Researcher: The target is a TlpA family protein disulfide reductase from Sedimenticola: MRRWLWSWLLPLLLLTACDSAQAPLTIGQPVPAVQLERFAGGQLQFPDAYQGRVVLIHFWADWCALCRDELQESEPLHRRYHDQGLAVLAINMQQSRDTVADYLSRLAISYPVLLDGEGEMAQRYGVSALPLVYLLDRQGRLHTRMLGGASATQLEQIVKQLL

The starting nanobody is: QVQLVESGGGMVQPGGSLRLSCAASGFTFKSYLMSWVRRAPGKGPEWVSTINPKASHTSYADSVKGRFTISRDNAKNTLYLQMNSLKPEDTALYYCATTKKYSDNPYEHWGQGTQVTVSS

Predicted complex (target, then binder):
Amino acid sequence: MRRWLWSWLLPLLLLTACDSAQAPLTIGQPVPAVQLERFAGGQLQFPDAYQGRVVLIHFWADWCALCRDELQESEPLHRRYHDQGLAVLAINMQQSRDTVADYLSRLAISYPVLLDGEGEMAQRYGVSALPLVYLLDRQGRLHTRMLGGASATQLEQIVKQLL
Amino acid sequence: QVQLVESGGGMVQPGGSLRLSCAASGFTFKSYLMSWVRRAPGKGPEWVSTINPKASHTSYADSVKGRFTISRDNAKNTLYLQMNSLKPEDTALYYCATTKKYSDNPYEHWGQGTQVTVSS
Repeated sequence: MRRWLWSWLLPLLLLTACDSAQAPLTIGQPVPAVQLERFAGGQLQFPDAYQGRVVLIHFWADWCALCRDELQESEPLHRRYHDQGLAVLAINMQQSRDTVADYLSRLAISYPVLLDGEGEMAQRYGVSALPLVYLLDRQGRLHTRMLGGASATQLEQIVKQLL
Repeated sequence: QVQLVESGGGMVQPGGSLRLSCAASGFTFKSYLMSWVRRAPGKGPEWVSTINPKASHTSYADSVKGRFTISRDNAKNTLYLQMNSLKPEDTALYYCATTKKYSDNPYEHWGQGTQVTVSS
């Protein structure tokens, strides 16, 4: 009996999410699974590829004036905390590989760059403005959302709490 | 095969200077981010500095900022670290390191290291 009630609720939620309504990400909930293309080549299943790691996600685009410094300032975090379980990711919002390549040529970052070419990540993760930072705990749950900028000091403090 | 060979280490007194070099081969050096990493006795690796392919951007750990300068010569496939105002805390085995661009692990390739010892 309860399995069929779930079946009814599930189709209704999927219809609203697919048509026009969005299910916003909730702090403390698992983030949706998406497949992402690596800028360096290949694909990954996110967040499963980073299971057991704290994940710092920068959503960015080349027209985002504040994104450049935020991406660059996360390189020391990536280097300092990688062996303690931190993954730092830069996810580009729907720009071409050539645009991403040109932008990255002016930065000194080594952490993964992922592409949201189809916009699935932006839609499912509620990415409507930049700069945006998400921090995930080791279980793939959304812990922190920071819209409009984040200092490296703020990010480091939260990362250390989650490690 | 990727090879990274560090040199220029030695023993110096506090306040002294050293210049480290790293000779690179087996990959297109000018296209890679390059880093210096150090390991003090009994400690894990500590990031020191990174330089981008064009040498237009550098970054430093807070503990060395203002005292150390990273540079590169892409024509000679060589990475440098100028170390000034050395302190006993700078005593470590210094490695140059690199990885594939935009990979999960920042330190996939390492040299053998060159020893820097700062003591009176």

All structures and outcomes here come from computation rather than measurement.

What does p.Ala55Gly do in the binder's CDR2?

Modeller: Ala55 makes no lasting contact with the target. The change is predicted to be helpful, so this design becomes the reference, the best so far and the basis for further changes. Gly55 makes no lasting contact either, but binder Asn52 and His57 gain hydrogen bonds to the backbone of target Ser105 and Arg106, respectively. Glycine's flexibility may let the loop settle closer.

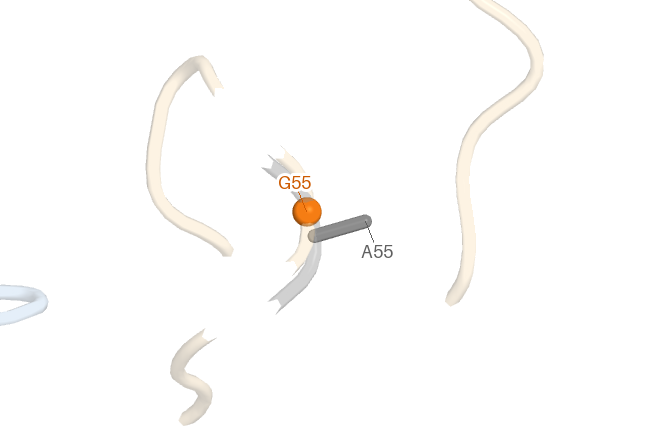
The site of p.Ala55Gly, with old in gray, new in orange and no target residue (otherwise blue) near enough to draw. Only one of the repeated predictions is pictured each time, with dashes for its possible hydrogen bonds; the text follows the consensus of the predictions, so the two can differ.

Researcher: What about p.Ser103Trp in CDR3?

Modeller: The backbone of Ser103 hydrogen-bonds to that of target Ser110. The design scores far below the reference and cannot be placed reliably on the target. Backbone pairing needs a close approach, which a bulky indole probably obstructs.

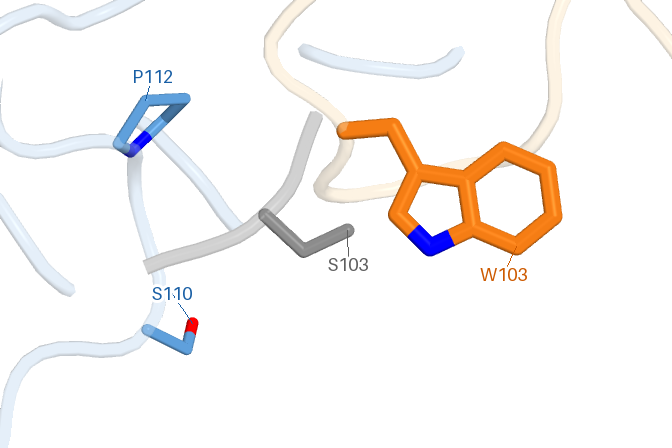
The p.Ser103Trp change beside target Ser110 and Pro112.

Researcher: And p.Lys101Trp, in the same loop?

Modeller: Lys101 only grazes target Ala40 and Ser110. Predicted binding is reduced. Tryptophan brushes the same residues just as lightly, so its ring seems to gain nothing, though the contacts don't explain the decline.

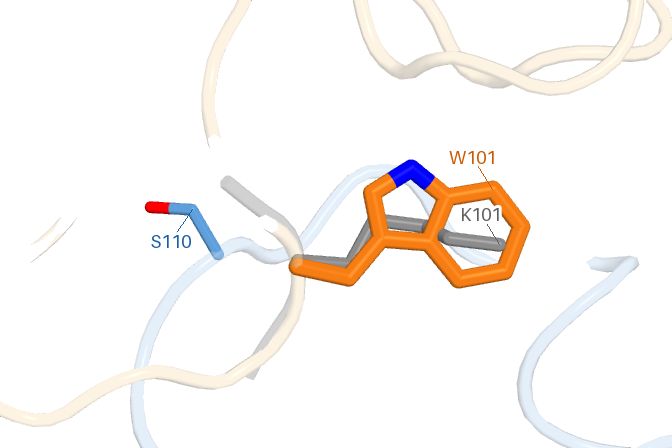
The p.Lys101Trp change near target Ser110.

Researcher: How does p.Asn52Leu fare in CDR2?

Modeller: Asn52 hydrogen-bonds to the backbone of target Ser105 and rests against target Ala108. The change is predicted to be harmful. Leucine keeps the Ala108 contact, but its similarly sized side chain cannot form hydrogen bonds, which is the likely cost.

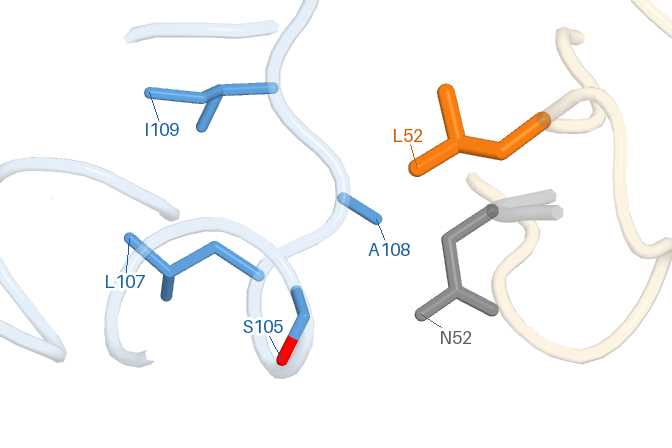
The p.Asn52Leu change with target Ser105, Leu107 and Ala108.

Researcher: What happens with p.Asp104Arg in CDR3?

Modeller: Asp104 forms a salt bridge with target Arg38, touches and hydrogen-bonds to target Tyr50, and bonds through its backbone to target His82. The change is predicted to destabilize the complex severely, and no dependable binding arrangement emerges. A long, positive side chain probably fits poorly where a short, acidic one sits.

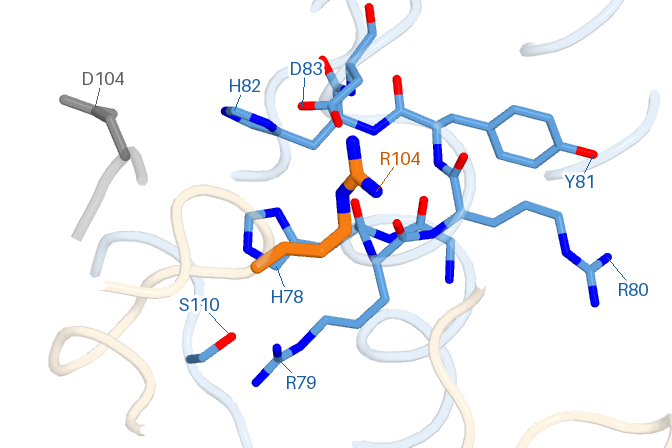
The p.Asp104Arg variant laid onto the earlier design's pose, near target His78, Arg79 and His82.

Researcher: What of p.His57Ile in CDR2?

Modeller: His57 lies against target Arg106 and Leu107 and hydrogen-bonds to the Arg106 backbone. This design scores below the reference. Isoleucine touches both residues and target Ala108, without the hydrogen bond. The lost bond need not be the cause, since a branched side chain may sit awkwardly so near the target's backbone.

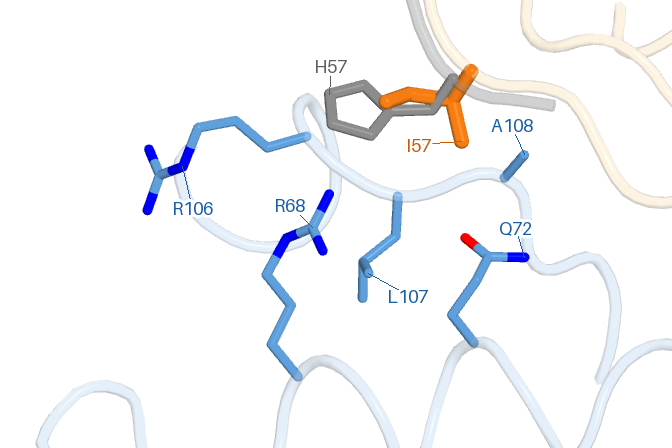
The p.His57Ile change with target Arg106, Leu107 and Ala108.

Researcher: And p.Ser35Tyr in CDR1?

Modeller: Ser35 hydrogen-bonds to target Arg79. Predicted binding is greatly reduced. Tyrosine bonds to target Ser110 instead, while binder Thr50 loses its bond to Arg79 and binder Asn52 its bond to target Ser105. The large ring seems to disrupt the small polar groups gathered around the arginine.

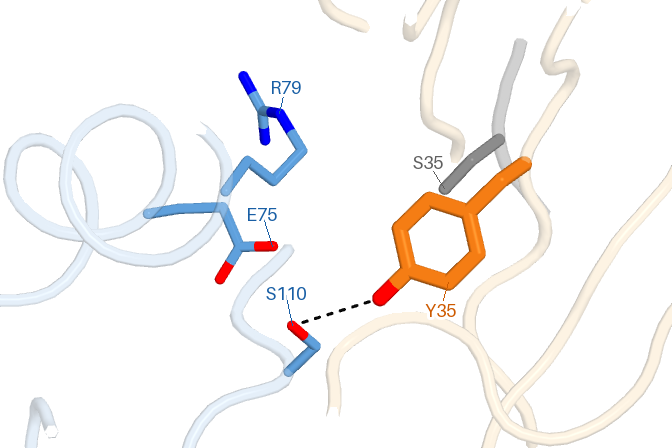
The p.Ser35Tyr change among target Glu75, Arg79 and Ser110.

Researcher: What does p.Thr99Tyr do in CDR3?

Modeller: Thr99 both touches and hydrogen-bonds to target Arg79. The design scores far below the reference. Its position on the target is too uncertain to read contacts from, but there may be too little room beside Arg79 for a much larger residue.

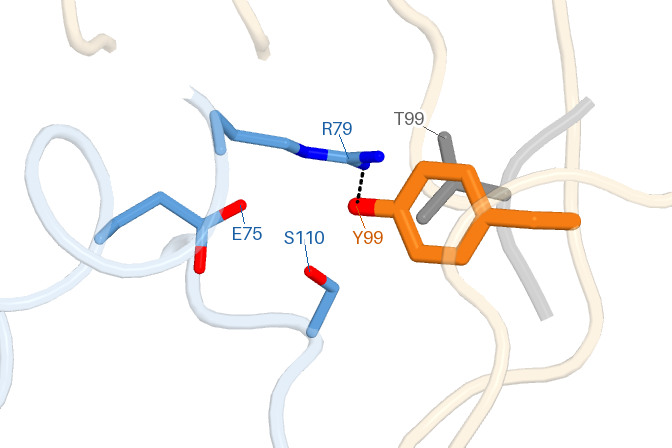
The p.Thr99Tyr change with target Glu75, Arg79 and Ser110.

Researcher: How about p.Tyr107Trp, further along CDR3?

Modeller: Tyr107 also leans on target Arg79 and hydrogen-bonds to it. The change is predicted to stabilize the complex, and it joins p.Ala55Gly in the reference. Tryptophan keeps the contact without the hydrogen bond, and its broader ring may cover the arginine better. Elsewhere, binder Leu33 loses touch with target Ala108, and binder Asp62 comes near the like-charged target Glu156, neither an obvious benefit.

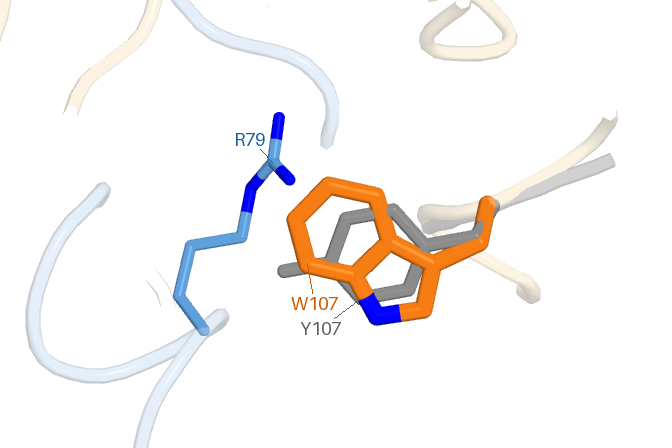
The p.Tyr107Trp change next to target Arg79.

Researcher: What follows from p.Asp104Phe?

Modeller: The binder's aspartate engages target Arg38, Tyr50 and His82. Replacing it is predicted to be very harmful, leaving no trustworthy model of the complex. Phenylalanine could in principle stack with Tyr50, but apparently cannot stand in for a compact, polar carboxylate.

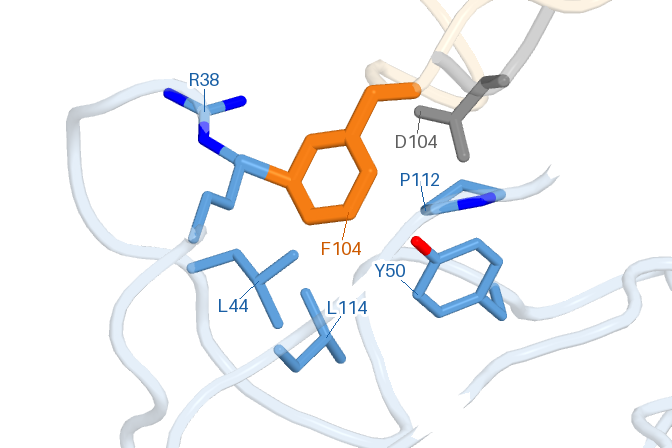
The p.Asp104Phe change near target Arg38, Tyr50 and Pro112.

Researcher: And p.Tyr102Ile, also in CDR3?

Modeller: Tyr102 nestles against target Phe39, Leu104 and Val113, and pairs its backbone with that of target Ser110. Predicted binding is sharply reduced. The binder sits differently, with Ile102 against target His82. Isoleucine is hydrophobic too, but probably lacks the reach and flat face that suit the original patch.

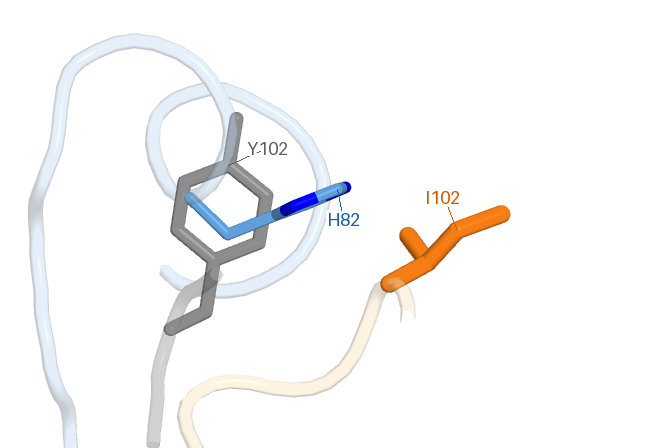
The p.Tyr102Ile change beside target His82, with the old binder laid onto the new pose.

Researcher: Where does p.Ser59Met in CDR2 land?

Modeller: Ser59 sits against target Glu75. The design scores far below the reference. Methionine reaches target Pro76 as well, and binder Thr50 gains packing against target Arg79. However, binder Asn52 and His57 lose their bonds to the target's backbone, and His57 leaves target Arg106. The longer side chain may lever CDR2 out of place.

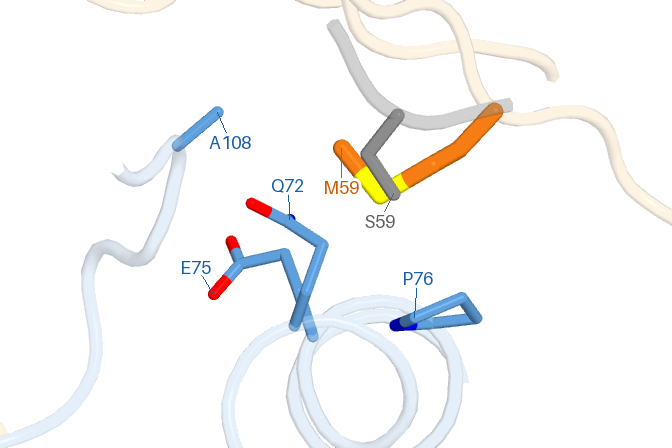
The p.Ser59Met change with target Gln72, Glu75 and Pro76.

Researcher: What does p.His57Ala do?

Modeller: In the reference, His57 still touches target Arg106 and Leu107 and bonds to the Arg106 backbone. Predicted binding is greatly improved, and this design becomes the reference. Alanine fits against target Leu107 and Ala108, and binder Asn52 now reaches Leu107 too, although binder Trp107 no longer rests on target Arg79. Alanine and isoleucine both give up the hydrogen bond, so size probably separates them: a methyl group may let the loop lie more snugly.

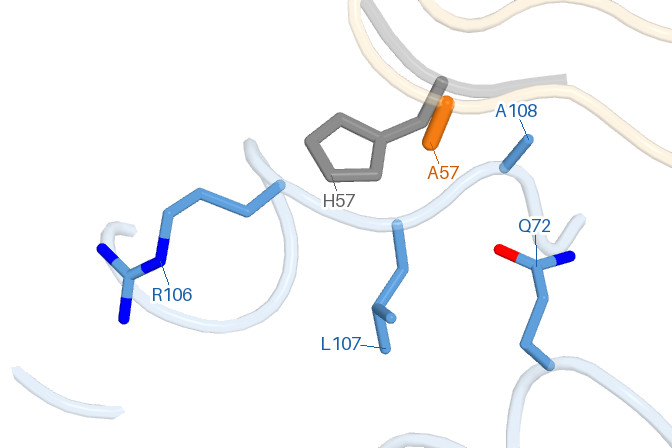
The p.His57Ala change beside target Arg106, Leu107 and Ala108.

Researcher: How does p.Asp104Leu compare?

Modeller: Asp104 now touches target Tyr50 and keeps its backbone bond to target His82, without the earlier salt bridge. The change is predicted to destabilize the complex strongly, and the binder finds no convincing placement. Leucine is fairly close to aspartate in shape, which suggests that polarity matters here as well as size.

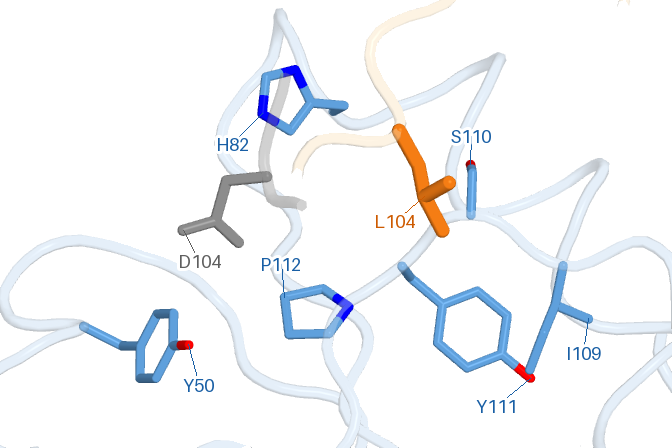
The p.Asp104Leu variant laid onto the earlier design's pose, near target Tyr50, His82 and Ser110.

Researcher: And p.Thr99Arg?

Modeller: Thr99 retains its hydrogen bond to target Arg79. This design scores far below the reference. The new arginine bonds to target His78 but presses its positive charge against Arg79. Binder Ser103 loses its backbone bond to target Ser110, and binder Asp62 moves away from target Glu156. As with tyrosine here, bulk is a likely problem, perhaps compounded by repulsion.

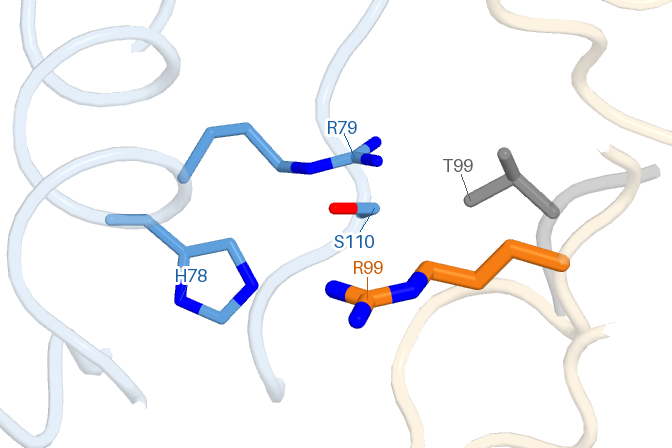
The p.Thr99Arg change among target His78, Arg79 and Ser110.

Researcher: Which design is best overall?

Modeller: The one carrying p.Ala55Gly + p.His57Ala + p.Tyr107Trp scores far above the start, with a confidently predicted interface. Its sequence is: QVQLVESGGGMVQPGGSLRLSCAASGFTFKSYLMSWVRRAPGKGPEWVSTINPKGSATSYADSVKGRFTISRDNAKNTLYLQMNSLKPEDTALYYCATTKKYSDNPWEHWGQGTQVTVSS

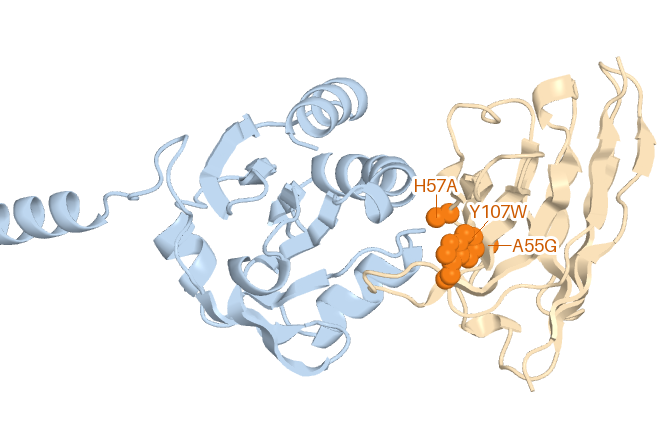
The whole final complex, with the target pale blue, the binder pale orange and side chains that differ from the start as orange spheres.

Researcher: What does this target want from a binder?

Modeller: In CDR3, the predictions favor an aromatic Tyr102 on the hydrophobic patch of target Phe39, Leu104 and Val113, followed by a small Ser103, both pairing their backbones with target Ser110. They also favor a short, acidic Asp104 beside target Tyr50 over positive or hydrophobic replacements.

Around target Arg79, they favor small hydroxyl-bearing residues: binder Ser35, Thr50 and Thr99 all hydrogen-bond to it. Tryptophan is preferred at binder position 107, though its contact with that arginine does not persist.

In CDR2, they favor a compact loop, with Asn52 bonding to the target's backbone, glycine at 55 and alanine at 57 against target Leu107 and Ala108. They argue against bulk at binder positions 35, 57, 59, 99 and 103, tryptophan at 101, and positive charge beside target Arg79. A close fit appears to matter more here than the extra contacts a larger side chain can reach.